A nanobody against a Ruminococcus DUF1893 protein

The starting design is a 126-residue nanobody that sits on its target mainly through CDR2 and CDR3. The target is a DUF1893 domain-containing protein from Ruminococcus, possibly just one domain of it. Every structure and binding outcome here is a computer prediction, with nothing measured.

Target: MITEMTYARQMLSIGGYKLVVCAKDSVHVSEDSGLDSLLSLVGEDTWIGAAAADKVVGKAAAMLFVLLRVKSLYAEVITETAKAVLEAQGIECVYGTLVERLIDADGKVCPSELAVENVVDPSDAPAALK

Starting nanobody: QVQLVESGGGLVQAGGSLRLSCAASGRTISDLNIGWFRQAPGKEREIVGAILPIRGKKYYADSVRGRVTISRDYAQNTVYLQMNSLKPEDTAVYYCAADDDGDNPSFPKPEGYAYWGQGTQVTVSS

Predicted complex (target, then binder):
């Protein structure tokens, strides 16, 4: 029997999705590169204890996963600050590549990362991302 | 080969409820990804929700989440779409679709479904 984490990673790998959240009774998928899809799940008890898989996890995404209260996360790419946020909350995290910051080919920092740069409490992240 | 037959459509007043049925033959529904789609006049076909072979996990589109429930009846090999608090915007032809690959990478997109029913009309009057 396939586990939620195994399913989520398979959908991320072969399904073309950038976000997969797999809970006991529900699944969520998204191809969107931004955080709107993940933000739409905040405030729902449906995702407590879920396994999540995500292409790229910065501090902003990590704080949202904390708010969902996921049990575990796989990230193809994760930042050092995102990893620290998840570890502080006891969320199991496995990743492919660890990077210092999320930057594009032009050397510009991701806008979402700038928006949450000074956020300490994950509960403040949704307001900062609007 | 999977055949799907929708039923249960009709005319209902806003605020009402309706249950659609999708009777499947050729394969057991426990092996199928079953999706419900809808298409309003002049609009593209959009997913309403799906039930997956992976322990019956369910997906619902944001536009209907909280108002619809998908369930299965293994004895009748039938999947249901229960719709509550119906609105005029829910007026559409509703389609049942199936795919026999539980790891379908195109879920929840129409391209990920190999088999389709004929559709059943739902009309919600104000």
């Amino acid at each position: 029997m396939i586990t939620e984490m195994t399913y989520a990673r398979q959908m991320l790998s072969i399904g073309g999705y950038k976000l997969v959240v797999c809970a006991k009774d529900s699944v969520h998928v998204s191809e969107d590169s931004g955080l709107d899809s993940l933000l739409s799940l905040v405030g729902e008890d449906t995702w407590i204890g879920a396994a999540a898989a995500d292409k790229v996890v910065g501090k902003a995404a990590a704080m949202l996963f904390v708010l969902l209260r996921v049990k575990s996360l796989y990230a193809e790419v994760i930042t050092e600050t995102a990893k620290a946020v998840l570890e502080a909350q006891g969320i199991e995290c496995v990743y492919g590549t660890l990077v210092e910051r999320l930057i594009d080919a032009d050397g510009k920092v991701c806008p979402s990362e700038l928006a949450v740069e000074n956020v300490v409490d994950p509960s403040d992240a949704p307001a900062a991302l609007k | 080969q999977v055949q799907l037959v929708e039923s249960g459509g009709g005319l209902v007043q806003a605020g009402g409820s309706l249950r659609l049925s999708c009777a499947a033959s050729g394969r057991t529904i426990s092996d199928l990804n079953i999706g419900w789609f809808r298409q309003a006049p002049g609009k593209e076909r959009e997913i309403v929700g799906a039930i997956l072979p992976i322990r019956g996990k369910k997906y619902y589109a944001d536009s209907v989440r909280g108002r619809v429930t998908i369930s299965r009846d293994y004895a009748q090999n039938t999947v249901y779409l229960q719709m509550n608090s119906l609105k005029p915007e829910d007026t559409a032809v509703y389609y049942c679709a199936a795919d026999d690959d539980g790891d379908n990478p195109s879920f929840p997109k129409p391209e990920g479904y190999a088999y389709w029913g004929q559709g059943t009309q739902v009309t919600v009057s104000s």

Numbering is sequential along each chain. In CDR2, Ile54 rests on target Ile2 and Tyr7, while Arg55 and Lys57 form salt bridges with target Glu4. Lys58 and Tyr59 lie along the target strand carrying Val27. In CDR3, Pro105, Phe107 and Pro108 together cover target Ile14, Gly15, Tyr17, Val27 and Val29. Lys109 pairs with target Glu31, and framework Arg65 with target Glu44.

Each round mutates the reference, meaning the best nanobody so far, and is compared with it.

1. What does Lys57→Glu + Gly102→Trp do, with one mutation in CDR2 and one in CDR3? Computed binding goes down sharply. Lys57 pairs with target Glu4 and hydrogen-bonds to the backbone of Ala23 and Lys24, whereas Gly102 only grazes target Tyr7. The variant cannot be placed reliably. Glutamate would plausibly repel Glu4, but the bulky tryptophan could also be responsible.

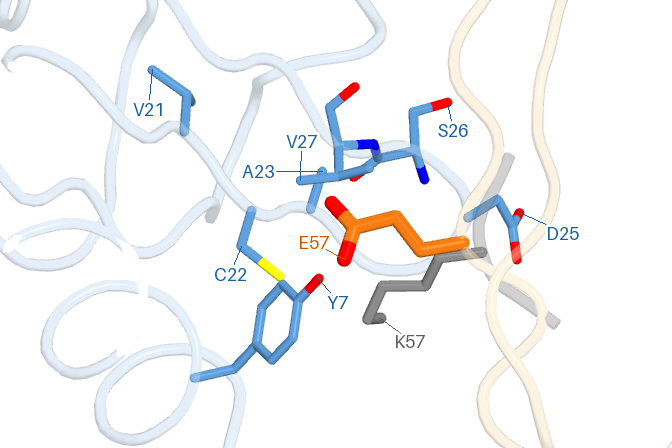
Lys57→Glu laid onto the reference pose near target Cys22, Ala23, Asp25 and Val27, with the old side chain gray, the new one orange and target residues blue. Each close-up shows one of several predicted models, with close polar atoms joined by dashes; a bond that most other predictions lack is treated as absent in the text.

2. How does Ile54→Val in CDR2 fare? It is expected to hurt. Isoleucine rests against target Ile2 and Tyr7, and with valine the binding pose becomes uncertain. A side chain one carbon smaller may cover this hydrophobic patch less well.

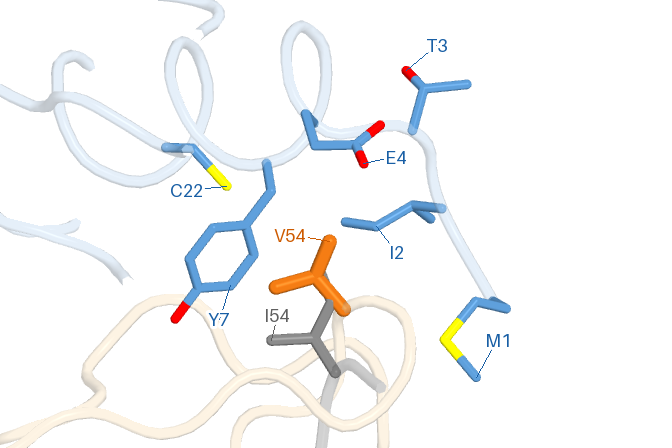
Ile54→Val beside target Ile2, Glu4 and Tyr7.

3. What follows from Gly102→Arg in CDR3? A large drop in computed binding. Glycine has almost no target contact to lose, yet the arginine variant finds no dependable pose. The contacts do not explain this, though the loop may need glycine's small size or flexibility.

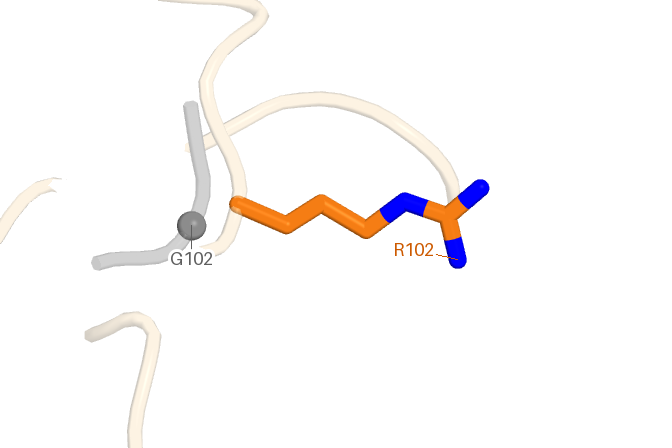
Gly102→Arg laid onto the reference pose, with no target residue close enough to draw.

4. And the opposite charge, Gly102→Glu? Computed binding goes down, though less steeply. A glancing contact with target Tyr7 again gives way to an uncertain pose. Since both charges hurt, the loss of glycine itself is a likely cause.

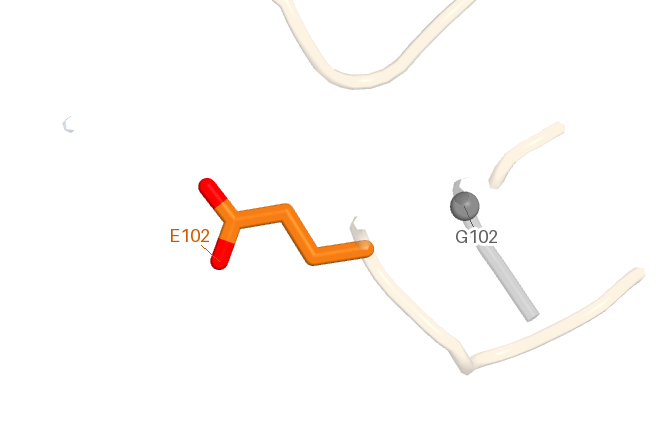
Gly102→Glu, with no target residue near enough to show.

5. What is the effect of Pro108→Val in CDR3? Computed binding goes up, and this variant becomes the reference. Proline touches target Tyr17 and Val29, while valine keeps only Tyr17. Elsewhere, binder Lys57 reaches target Val27, and binder Phe107 loses its backbone hydrogen bond to target Tyr17. These shifts offer no clear reason for the gain, though removing proline's ring may let the loop settle differently.

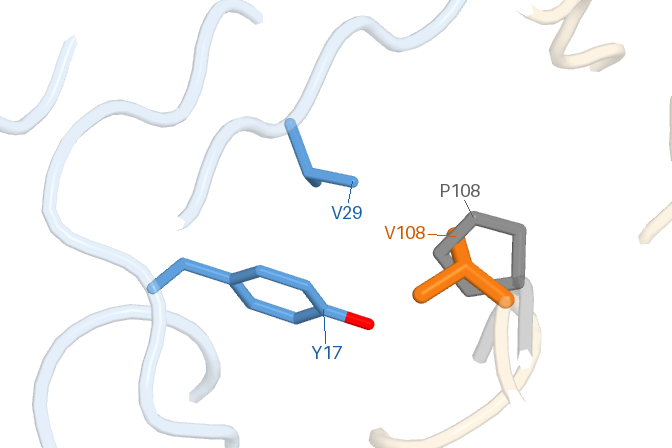
Pro108→Val next to target Tyr17 and Val29.

6. Next door, what does Phe107→Leu do? It is expected to hurt badly. Phenylalanine spans target Met11 on the helix and Val29 on the strand, and the leucine variant has no trustworthy placement. Leucine is also hydrophobic, so the ring's reach and flat shape probably matter.

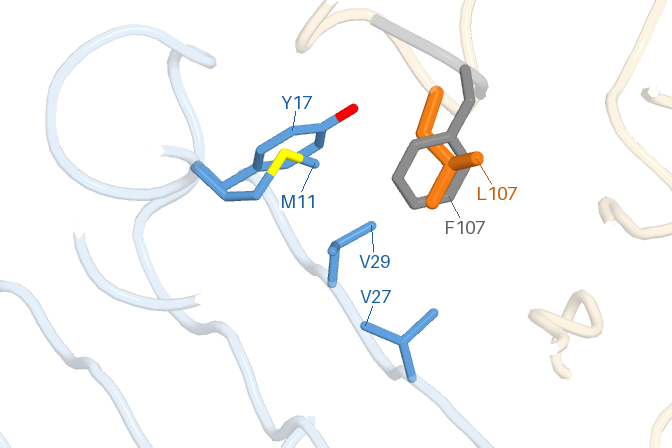
Phe107→Leu among target Met11, Tyr17, Val27 and Val29.

7. How does Lys57→Asn + Tyr59→Phe + Pro105→Ser, spread over both loops, compare? Computed binding falls a long way. In the reference, Lys57 pairs with target Glu4, Tyr59 lies on target Val27, His28 and Val29, and Pro105 meets target Met11 and Gly15. The variant's pose is unreliable. Asparagine cannot form the salt bridge and serine offers little hydrophobic surface, but no single mutation can be blamed.

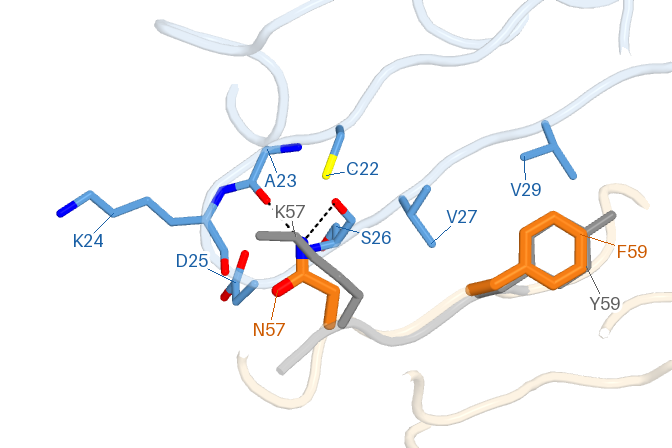
Lys57→Asn + Tyr59→Phe along target Cys22 to Val27 and Val29.

8. What about Leu52→Tyr in CDR2 + Lys109→Met in CDR3? The pair is expected to do substantial harm. Leu52 only brushes target Tyr7 and Val27, while Lys109 forms a salt bridge with target Glu31. No convincing pose emerges afterwards. Tyrosine might crowd the interface and methionine removes the charge, so either could account for the drop.

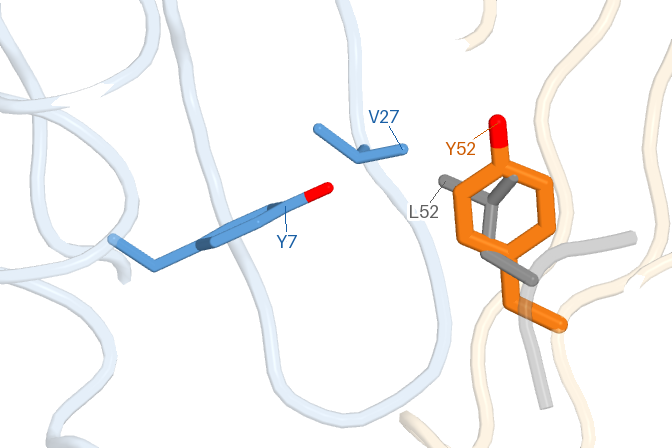
Leu52→Tyr near target Tyr7 and Val27.

9. What comes of Lys57→Arg in CDR2 + Asp103→Phe in CDR3? Computed binding rises, and both mutations enter the reference. Arginine keeps the salt bridge to target Glu4 and the hydrogen bonds to the Ala23 and Lys24 backbone, and adds packing against Cys22 and Lys24. Asp103 has no lasting contact, but phenylalanine lies against target Tyr7, Gln10, Met11 and Ile14. A ring plausibly suits this largely hydrophobic helix face, although the two contributions cannot be separated.

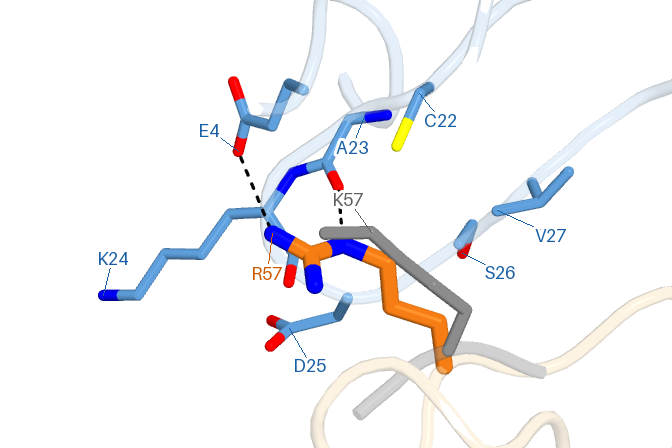
Lys57→Arg with target Glu4 and the stretch from Cys22 to Val27.

10. How does Lys58→Asn in CDR2 turn out? Computed binding goes down steeply. Both residues make the same backbone-to-backbone hydrogen bonds with target Asp25 and Val27, so the contacts leave the loss unexplained. Lysine's charge near Asp25 may matter, or asparagine may be less suited to an extended backbone.

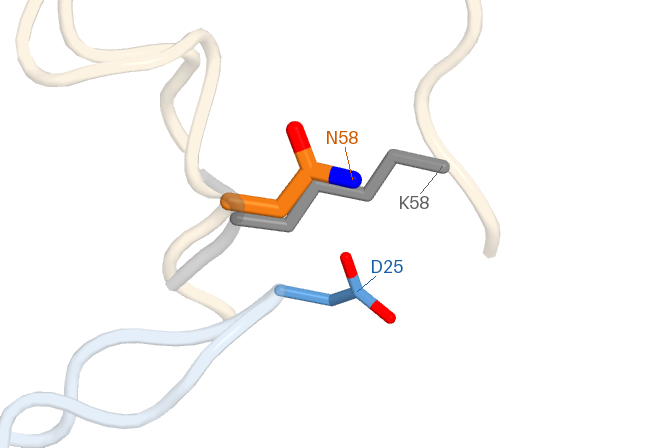
Lys58→Asn beside target Asp25.

11. What does Pro105→Arg in CDR3 bring? It is expected to hurt. Proline sits against target Met11 and Ile14. Arginine keeps Ile14 and the backbone hydrogen bond to Tyr17, touches Gly15 and adds a hydrogen bond to the Ile14 backbone, but leaves Met11. Hydrophobic cover seems to be worth more here than an extra polar contact.

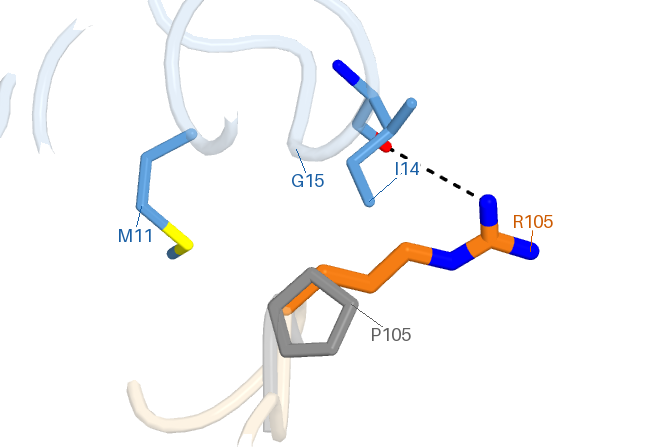
Pro105→Arg by target Met11, Ile14 and Gly15.

12. Where does Lys58→Arg + Tyr59→Asn + Phe103→Trp, across both loops, lead? To lower computed binding. Arg58 preserves the backbone pairing with target Asp25 and Val27. Asn59 trades packing on target Val29 for a hydrogen bond to the Val27 backbone. Trp103 holds target Tyr7 and Gln10 and reaches Ile2, but gives up Met11 and Ile14. Lost hydrophobic packing may be the cost, though neighboring contacts also shift and no mutation is isolated.

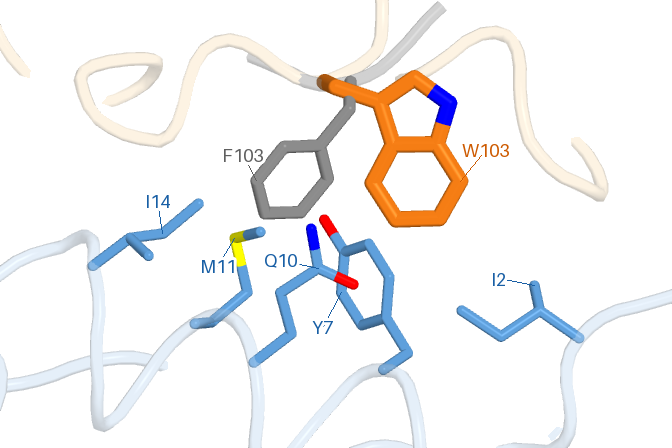
Phe103→Trp against target Ile2, Tyr7, Gln10, Met11 and Ile14.

13. What is the result of Ser106→Lys in CDR3? It is expected to help, and Lys106 is carried forward. Both side chains merely skim target Tyr17, while binder Ile54 and Arg57 lose packing on target Tyr7 and Lys24, respectively. The contacts do not account for the gain. Added positive charge might suit this acid-rich target.

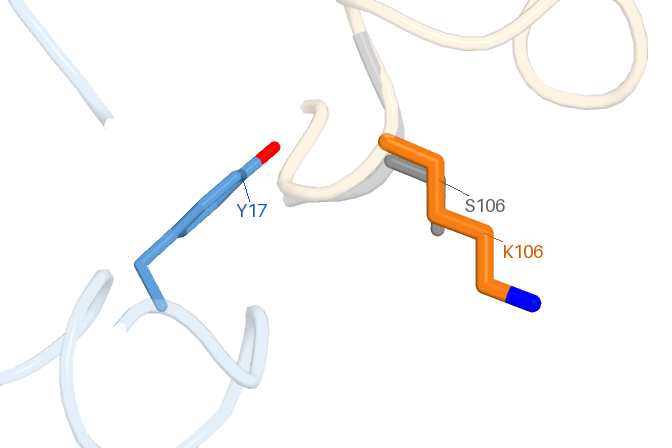
Ser106→Lys near target Tyr17.

14. How does Pro53→Arg + Ile54→Tyr in CDR2 + Pro105→Phe in CDR3 perform? Computed binding goes up, and all three join the reference. Position 53 has no persistent contact before or after. Ile54 has none by now either, but tyrosine rests on target Tyr7 and hydrogen-bonds to Glu4. Where Pro105 packs against target Ile14 alone, phenylalanine covers Tyr7, Gln10, Met11 and Ile14, keeping the backbone hydrogen bond to Tyr17. Both rings plausibly improve the fit to the helix, but this round cannot divide the credit.

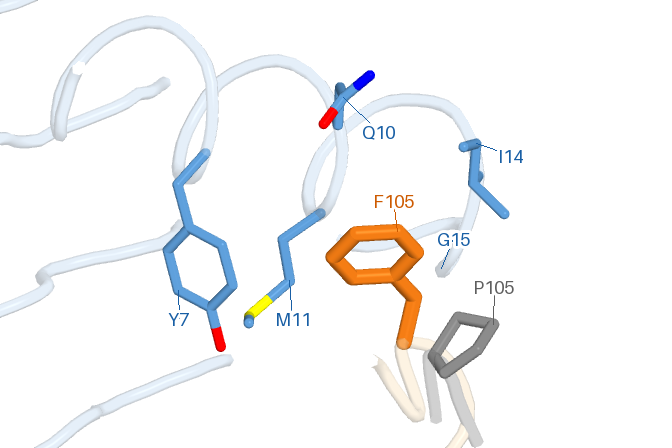
Pro105→Phe along target Tyr7, Gln10, Met11, Ile14 and Gly15.

15. What does adding a hydroxyl through Phe107→Tyr do in CDR3? Computed binding drops heavily. Both rings contact target Met11 and Val29, and new hydrogen bonds from binder Arg65 to target Ser40 do not compensate. The contacts show no obvious cause, but the hydroxyl may lack room or a partner. Together with the leucine result, this suggests a site particular about both shape and polarity.

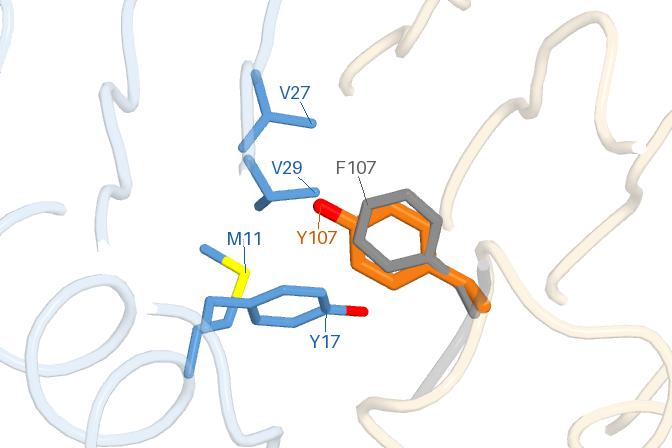
Phe107→Tyr among target Met11, Tyr17, Val27 and Val29.

16. What happens with Tyr54→Phe in CDR2 + Asp101→Ser in CDR3? The combination is expected to hurt. Phenylalanine stays on target Tyr7 and reaches Ile2, but cannot hydrogen-bond to Glu4. Neither residue at position 101 holds a contact with the target. The missing hydrogen bond is the more visible suspect, though serine could act through the loop's shape.

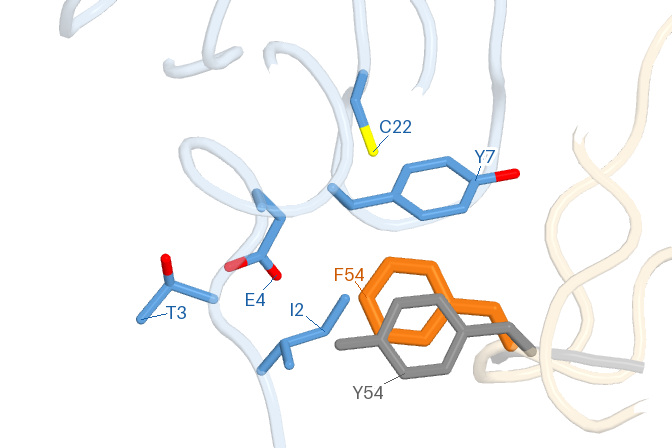
Tyr54→Phe near target Ile2, Glu4 and Tyr7.

17. And Tyr54→Phe alone? Computed binding again goes down. The ring rests on target Ile2 and Tyr7 without the hydrogen bond to Glu4, and binder Arg57 rearranges its contacts nearby. This mutation is enough to cause a loss, which suggests that tyrosine's hydroxyl contributes more than the added contact with Ile2.

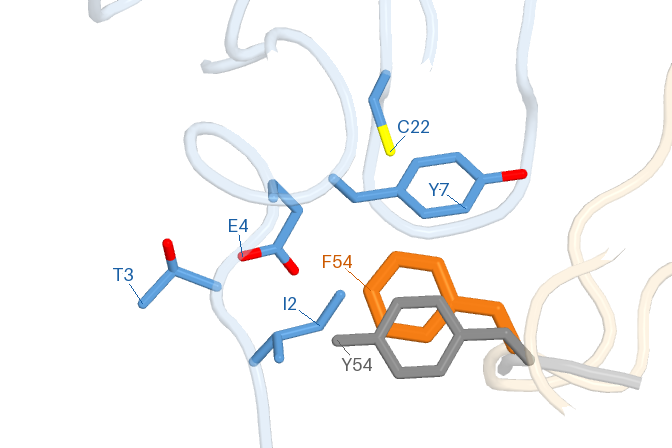
Tyr54→Phe as a single mutation, with target Ile2, Glu4, Tyr7 and Cys22.

The best design overall is the reference from round 14, carrying Pro53→Arg + Ile54→Tyr + Lys57→Arg + Asp103→Phe + Pro105→Phe + Ser106→Lys + Pro108→Val. Its computed binding is far above that of the start, and its interface is modelled with confidence.

Final nanobody: QVQLVESGGGLVQAGGSLRLSCAASGRTISDLNIGWFRQAPGKEREIVGAILRYRGRKYYADSVRGRVTISRDYAQNTVYLQMNSLKPEDTAVYYCAADDDGFNFKFVKPEGYAYWGQGTQVTVSS

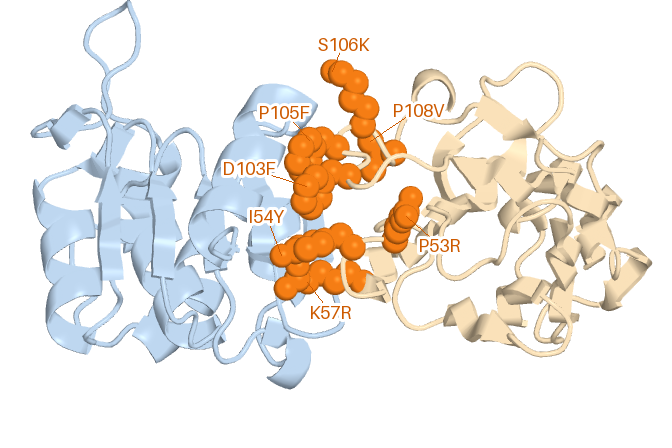
The final complex, with the target pale blue, the binder pale orange and side chains that differ from the start as orange spheres.

The predictions favor a binder that covers the target's hydrophobic helix face and neighboring strand with aromatic rings. Binder Phe105 covers target Tyr7, Gln10, Met11 and Ile14, with Phe103 now touching just Tyr7. Binder Phe107 bridges target Met11 and Val29, Tyr59 lies along target Val27 to Val29, and Val108 meets target Tyr17. Position 54 favors tyrosine, which both rests on target Tyr7 and bonds to Glu4.

Around this core, the predictions favor positive side chains facing the target's glutamates: binder Arg55 and Arg57 at Glu4, Lys109 at Glu31 and Arg65 at Glu44. They also favor Lys58, whose backbone pairs with target Asp25 and Val27, and, for less clear reasons, Lys106.

They argue against a charged residue in place of binder Gly102, leucine or tyrosine at 107, asparagine at 58, arginine at 105, and valine or phenylalanine at 54. Removing the positive charge at 57 or 109 also looks risky, although those mutations appear only in combinations.